User: The surface this minibinder covers takes in a helix, strands and loops of the Rib/alpha-like domain-containing protein from Ligilactobacillus salivarius.

Target sequence: GDVTVTYPDGSKDTIPGDKVVEGKSDADKNEPKVPGDKVKVDDPNKLTEDEKSEVVKAVEDANKDENGKSTLPDGTTVTVGDNGDVTVTYPDGSKDTIPGDKVVEGKTTTESENNEPKVPGDKVKVDDPNKLT

Starting binder: QEKLSLSLIVNKMLKAIEDGDVKRYNKYREMLAEYAEENPKQRETIYKVVGKLIMEEVEKKLNQ

Co-folded model of the target and the binder:
């Protein structure tokens, strides 16, 4: 059953009964580690695609054990927004976030040291770009 | 290793949706399928989570 909590200021909060009992969501059981070094970006409010890839890799690397295996549940997905905010989406759909200001910092890029993860010329033609024709 | 991680694939798919780039979306959709084949214990979970993320992104685009 639902539980209604009334606060001293008169406001109310309704909590489903199963949430009042200790929930064991993936987000409750896991805490993603924040990379030790911030990723240097040109505009911390407008990351490029390459910069977002760097952030994903940094978060993935920070969440590996000594054997290189992820310490997060299998199927966990790390996504990165334009402002560097990181969302960790777990297999049960629950989420943790890491604020962008903990992950990226602004800089002026004077010389490119971009390491693009992209491999040119590996595209195979797909036969059906219209998935519901 | 040159293969993209699951998270990198997903981020590129979401960017392709944001850009409206169907060819790029399908490229990474194929890579996602390949990843799922290589990780069969995770396949169902991968499609569940990624499908939800994709649907959320599409819904955002349609509401703007």
């Amino acid at each position: 059953g639902d539980v209604t909590v009334t606060y001293p200021d008169g406001s109310k909060d309704t909590i489903p009964g199963d949430k009042v009992v200790e929930g064991k969501s993936d987000a409750d059981k896991n805490e993603p580690k924040v990379p030790g070094d911030k990723v240097k970006v040109d505009d911390p409010n407008k990351l490029t695609e390459d910069e977002k890839s760097e952030v994903v890799k940094a978060v993935e690397d920070a969440n590996k054990d000594e054997n290189g295996k992820s310490t997060l549940p299998d199927g966990t997905t790390v996504t990165v927004g334009d402002n560097g905010d990181v969302t960790v989406t777990y297999p049960d759909g629950s989420k943790d976030t890491i604020p962008g200001d903990k992950v990226v910092e602004g800089k002026t890029t004077t010389e490119s040291e971009n390491n693009e993860p992209k491999v040119p010329g590996d595209k195979v033609k797909v036969d059906d770009p219209n998935k519901l024709t | 290793q040159e293969k993209l991680s699951l998270s990198l694939i997903v981020n590129k798919m979401l960017k392709a949706i944001e850009d409206g780039d169907v060819k790029r979306y399908n490229k990474y959709r194929e890579m996602l399928a390949e990843y799922a084949e290589e990780n069969p214990k995770q396949r169902e979970t991968i499609y569940k989570v990624v499908g939800k993320l994709i649907m959320e992104e599409v819904e955002k685009k349609l509401n703007q």

How do the two fit together?

Advisor: All structures and outcomes described here are computed predictions rather than measurements.

The binder's first helix makes most of the contacts. Its S7 hydrogen-bonds to the target backbone at V78, and its N11 does so at V78 and V80. Binder L6 and V10 rest on target G75 and T77, while binder L8, K12 and K15 meet the target helix, as does S5 in the preceding loop. The binder's third helix lays Q42, T45, V49, L53 and E56 across the target's loops and strands.

User: With that design as the baseline, what does E56→Q do?

Advisor: It ranks worse. Binder E56 forms a salt bridge with target K95. Glutamine has similar reach but no charge, and the variant has no reliable predicted placement, which suggests the charge pairing matters.

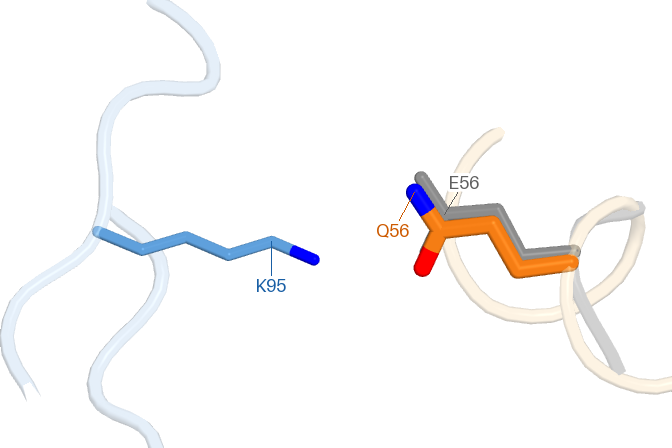
E56→Q near target K95, overlaid on the earlier pose, with the old side chain gray, the new one orange and target residues blue. Throughout, dashed lines are the polar contacts of just the one model drawn; the text follows the consensus of the predictions, so the two can differ.

User: How does N11→F fare?

Advisor: It scores far below the baseline. Asparagine lies against target T79 while bonding to the backbone of V78 and V80. A phenyl ring cannot make those bonds, a likely reason the complex becomes uncertain.

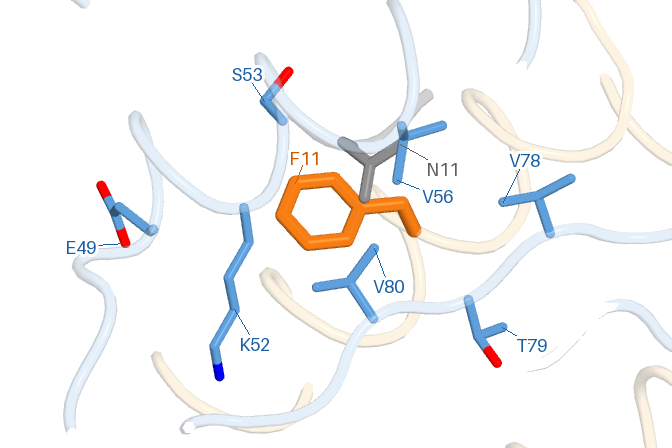
N11→F with target K52, V56, V78, T79 and V80.

User: What about S5→K?

Advisor: Predicted affinity decreases sharply. Serine hydrogen-bonds to target E60. Lysine might seem a natural partner for that acid, yet no dependable binding mode emerges. A short side chain may be all that fits here.

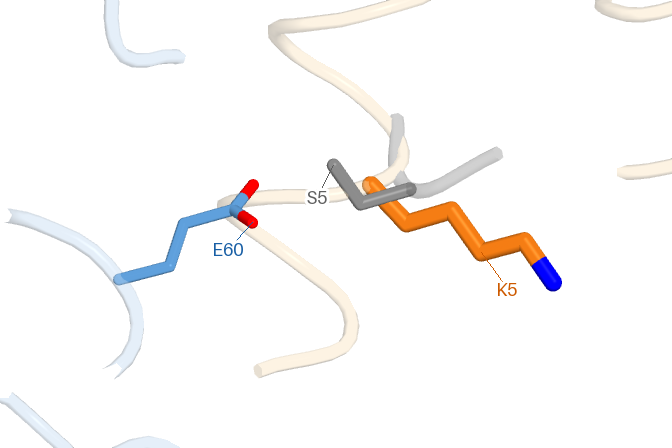
S5→K beside target E60, overlaid on the earlier pose.

User: And N11→H?

Advisor: This trial comes out behind in the prediction, and the binder's placement is uncertain. Histidine can form hydrogen bonds, perhaps why it costs less than phenylalanine, but its ring probably cannot meet the target backbone as asparagine's amide does.

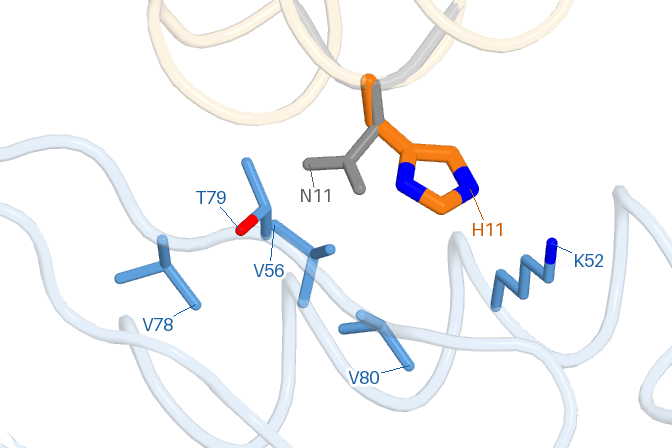
N11→H near target V78, T79 and V80, overlaid on the earlier pose.

User: What happens with V10→Q and K12→L together?

Advisor: The pair ranks far worse. It replaces both the valine resting on target T77 and the lysine paired with target E49, leaving no trustworthy pose. Lost nonpolar packing, lost charge or both could be responsible.

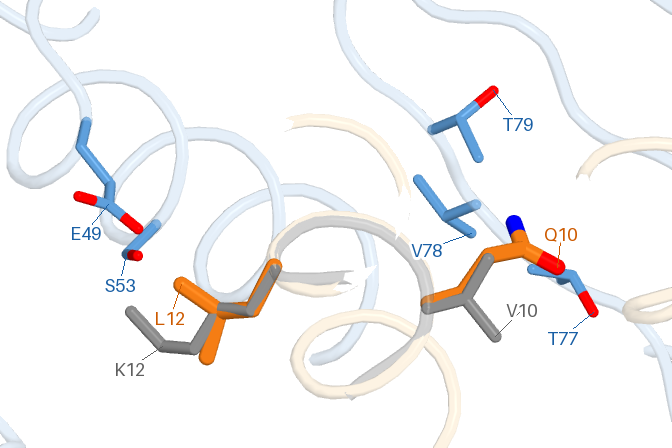
V10→Q and K12→L near target T77 and E49, overlaid on the earlier pose.

User: Where does S7→E land?

Advisor: It scores far below the baseline. Serine nestles against target V78 and bonds to its backbone. The variant cannot be placed with confidence, plausibly because glutamate brings too much length and an unpaired charge to such close quarters.

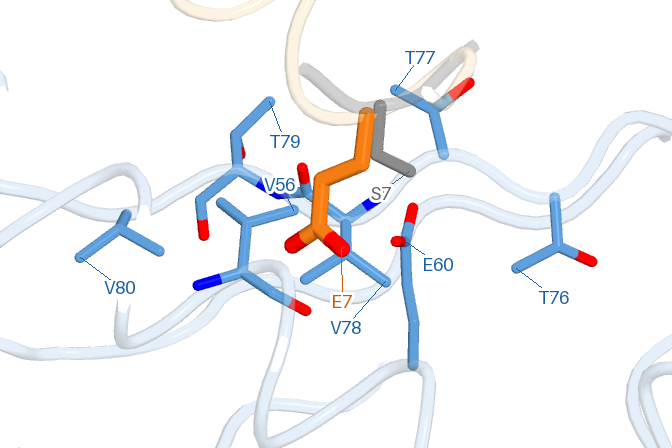
S7→E near target V56, E60 and V78, overlaid on the earlier pose.

User: How about S5→H?

Advisor: It ranks far worse, with no convincing arrangement on the target. Histidine and lysine can both donate a hydrogen bond, yet neither substitutes for serine beside target E60. That points to size or geometry as the constraint.

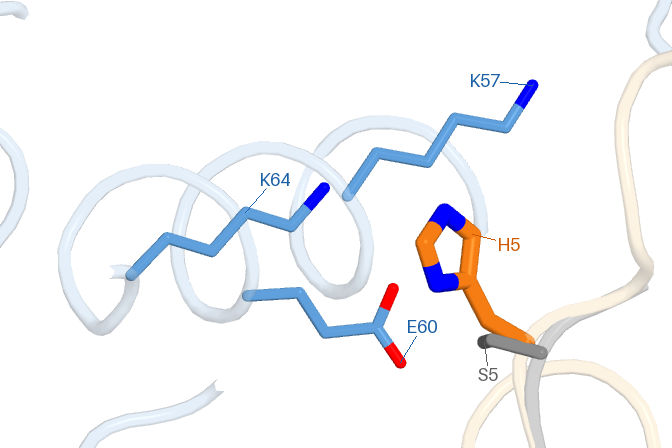
S5→H near target K57, E60 and K64, overlaid on the earlier pose.

User: What does E56→L do?

Advisor: Predicted affinity decreases greatly. Leucine cannot form the salt bridge to target K95, and the docking becomes uncertain. Glutamine's smaller penalty suggests that polarity partly makes up for the missing charge.

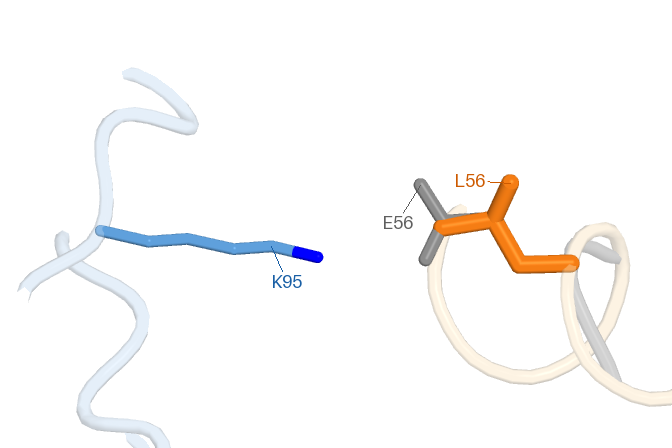
E56→L beside target K95, overlaid on the earlier pose.

User: And R24→K?

Advisor: It ranks better and becomes the baseline. Neither side chain at this position in the binder's second helix touches the target consistently. Elsewhere, binder L53 gains contact with target T89, but the contacts do not clearly explain the improvement.

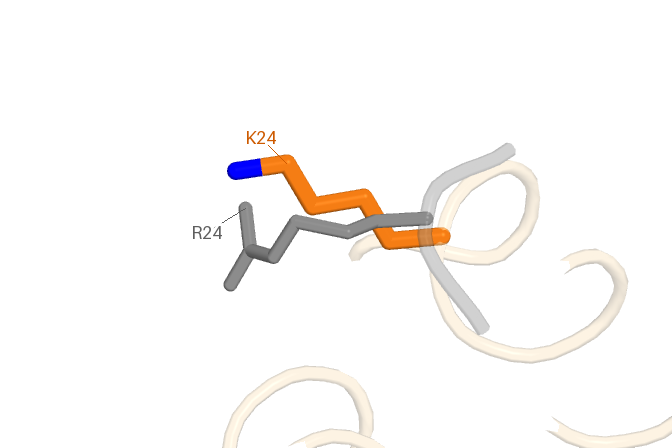
R24→K, with no target residue near enough to draw.

User: How does L6→S compare?

Advisor: It ranks about level, so the baseline keeps leucine. The contact with target G75 disappears at this position, the binder shifts, and its T45 settles against G75 instead. That rearrangement may offset the loss.

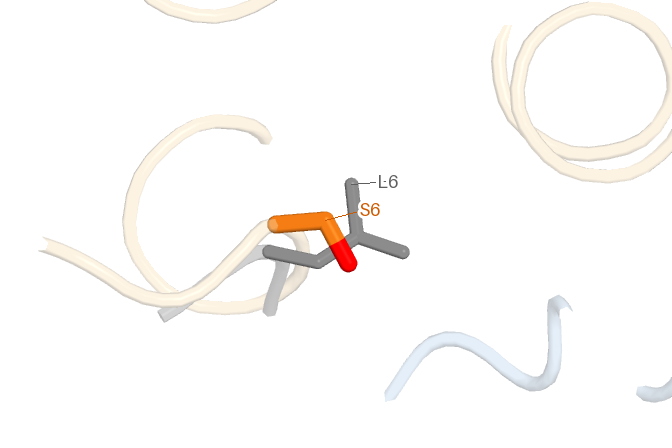
L6→S, with the old binder overlaid on the new pose and no target residue nearby.

User: What about L53→E?

Advisor: It comes out behind in the prediction. Leucine covers target T77 and T89, whereas glutamate touches only T89, adding a hydrogen bond there. Binder L6 takes over from V10 on target T77, and binder K12 pairs with target E49. The new polar contacts apparently do not repay the loss of leucine's nonpolar packing on the threonines.

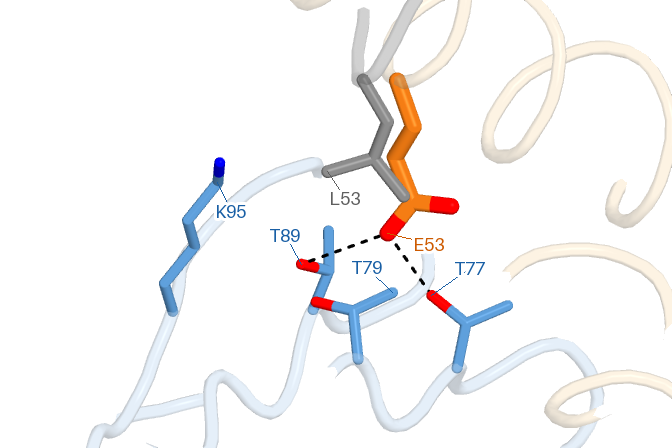
L53→E with target T77, T79, T89 and K95.

User: What comes of K15→Q?

Advisor: Predicted affinity increases, and the edit is carried forward. In the baseline, this lysine lies against target E49 and forms a salt bridge with it. Glutamine keeps the packing and hydrogen-bonds to target K52, which a lysine would tend to repel.

Binder K12 and K24 now form salt bridges with target E49, although the binder's acidic D19 also comes close to it. A neutral amide seems to suit this spot between opposite charges.

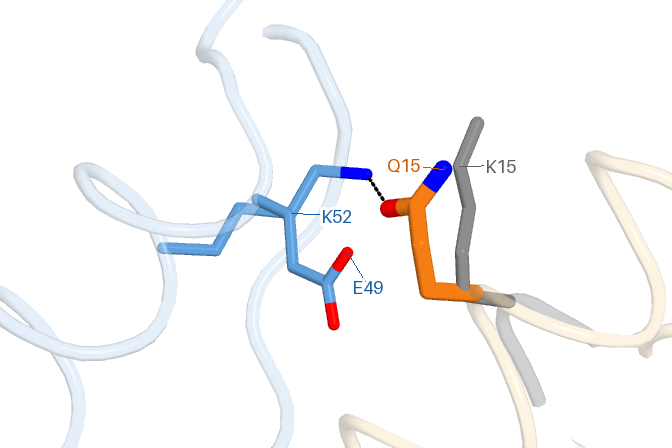
K15→Q with target E49 and K52.

User: How do Q42→H and L53→S fare together?

Advisor: They score far below the baseline. Histidine touches target D74 as glutamine does, but serine loses leucine's contact with target T77, where binder L6 again replaces V10. The resemblance to L53→E makes losing leucine the likelier cause, though this trial does not separate the edits.

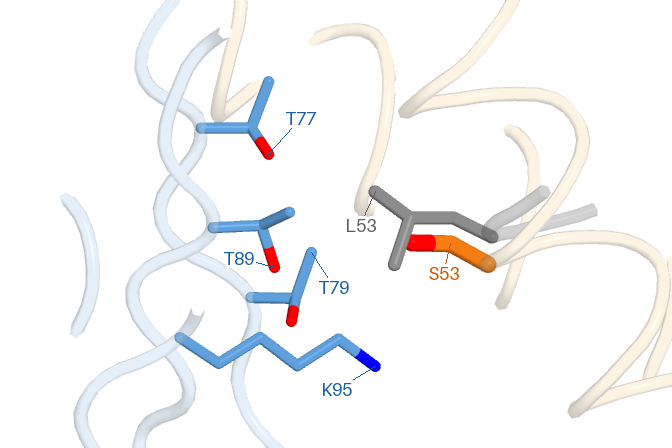
L53→S with target T77, T79, T89 and K95.

User: And N11→R?

Advisor: It ranks far worse, and no reliable complex is predicted. Arginine is rich in hydrogen-bond donors, but it is probably too long to reproduce asparagine's bonds to the target strand, and its side chain offers no acceptor.

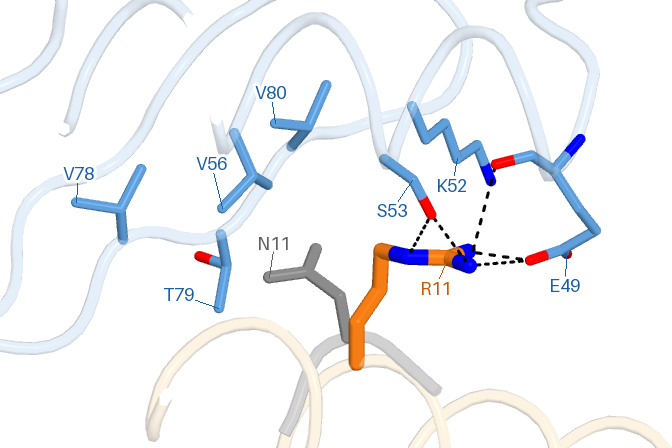
N11→R with target E49, K52, V78, T79 and V80.

User: What about N11→M with E56→M?

Advisor: The combination comes out far behind in the prediction. In a shifted pose, binder M11 lies against target K52, V56, T79 and V80 without the backbone bonds, and binder M56 only grazes target K95. Either edit could be costly, since both remove polar contacts that earlier trials suggest are important.

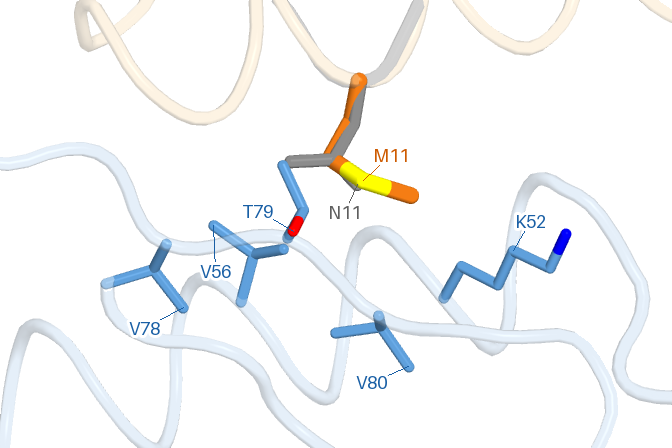
N11→M with target K52, V56, T79 and V80, the old binder overlaid on the new pose.

User: What about E30→M with K52→M?

Advisor: This pair scores above the baseline, and both edits are kept. Binder position 30, in the second helix, has no stable target contact before or after. Binder K52, in the third helix, has none either, while its replacement brushes target T89, G93 and K95. Removing a positive charge near K95 may help, as may methionine's liking for helices, but neither edit can be credited alone.

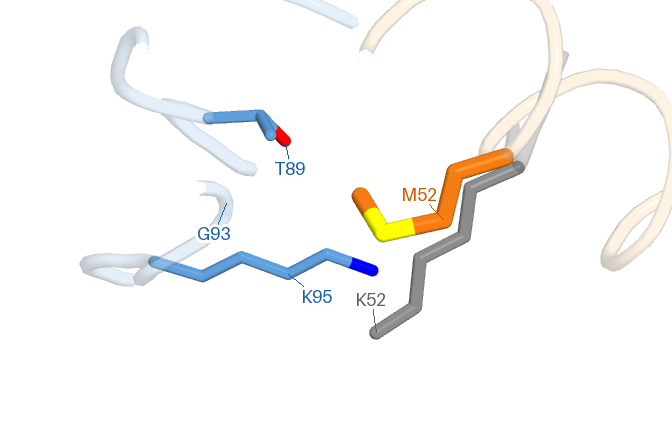
Binder K52→M with target T89, G93 and K95.

User: How do L8→F and K24→T turn out?

Advisor: Predicted affinity decreases. Leucine spans target S53, V56 and K57, whereas phenylalanine meets only S53. Threonine loses the salt bridge to target E49, though binder S7 gains a hydrogen bond to target E60. The rigid ring's poorer fit or the missing charge could each account for the drop.

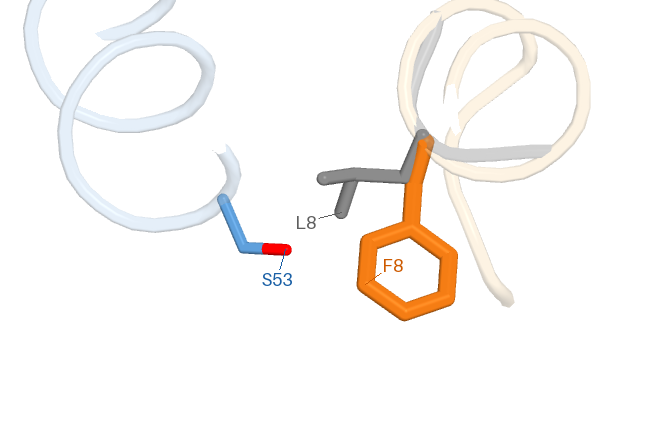
L8→F with target S53, the old binder overlaid on the new pose.

User: What does A36→V do?

Advisor: It scores level with the baseline and is not kept. Neither residue at this second-helix position engages the target steadily. Binder K12 adds packing against target E49, with no evident benefit.

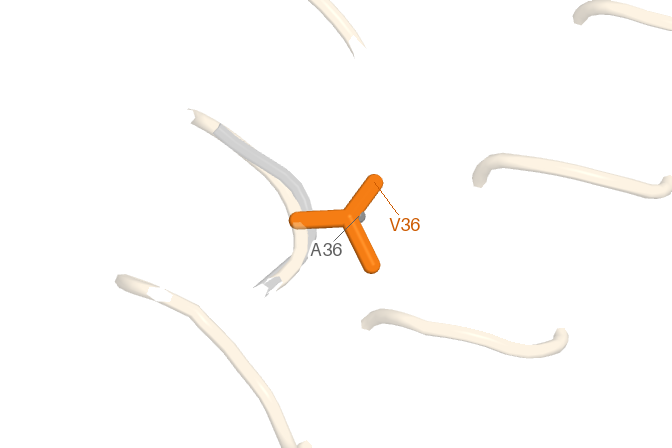
A36→V, with the old binder overlaid on the new pose and no target residue nearby.

User: And E37→M?

Advisor: Predicted affinity is essentially unchanged, so glutamate stays. This neighboring position also makes no lasting target contact with either side chain, which probably explains why its charge matters little.

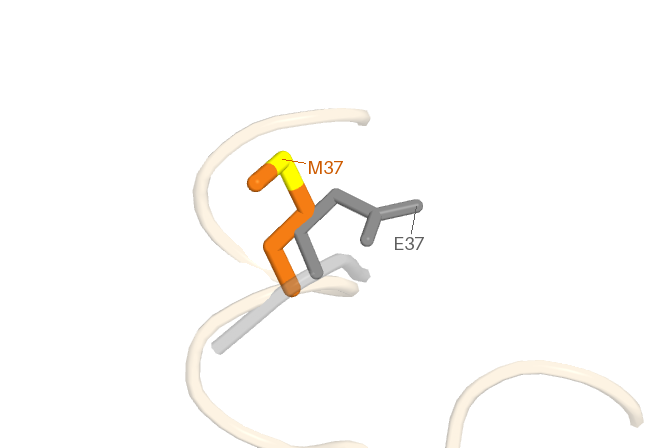
E37→M, with no target residue near enough to draw.

User: Which design is best overall?

Advisor: The one carrying K15→Q, R24→K, E30→M and K52→M. It ranks far better than the start, and its interface is predicted with confidence.

Final binder: QEKLSLSLIVNKMLQAIEDGDVKKYNKYRMMLAEYAEENPKQRETIYKVVGMLIMEEVEKKLNQ

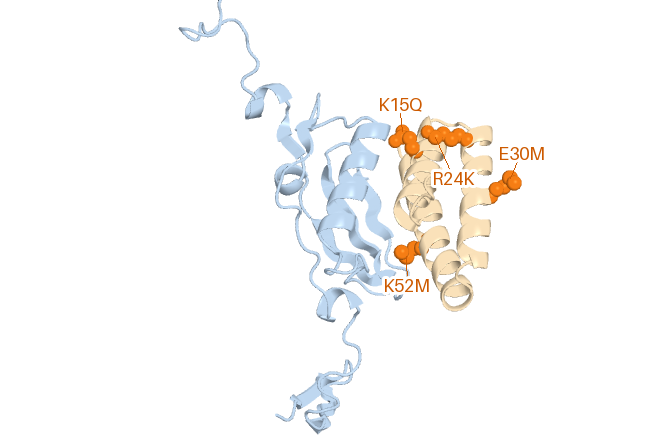
The final complex, with the target pale blue, the binder pale orange and side chains that differ from the start as orange spheres.

User: What does this target want from a binder?

Advisor: The predictions favor compact polar side chains in and just before the binder's first helix: serine at 5 for target E60, and serine at 7 and asparagine at 11 for the target's strand backbone. Every larger replacement tried at these positions ranks worse, even those able to hydrogen-bond.

On the binder's third helix, they favor leucine at 53 over target T77 and T89, and glutamate at 56 opposite target K95. Making the former polar or the latter neutral is best avoided. At binder position 15, glutamine is preferred to lysine beside target E49 and K52, with binder K12 and K24 supplying the positive charge for E49.

The evidence for keeping binder L8, V10 and K12, and for adding M30 and M52, comes only from paired edits. With that caution, the predictions favor aliphatic packing on the target's helix and threonine-rich strands, around short hydrogen-bonding side chains and flanked by salt bridges.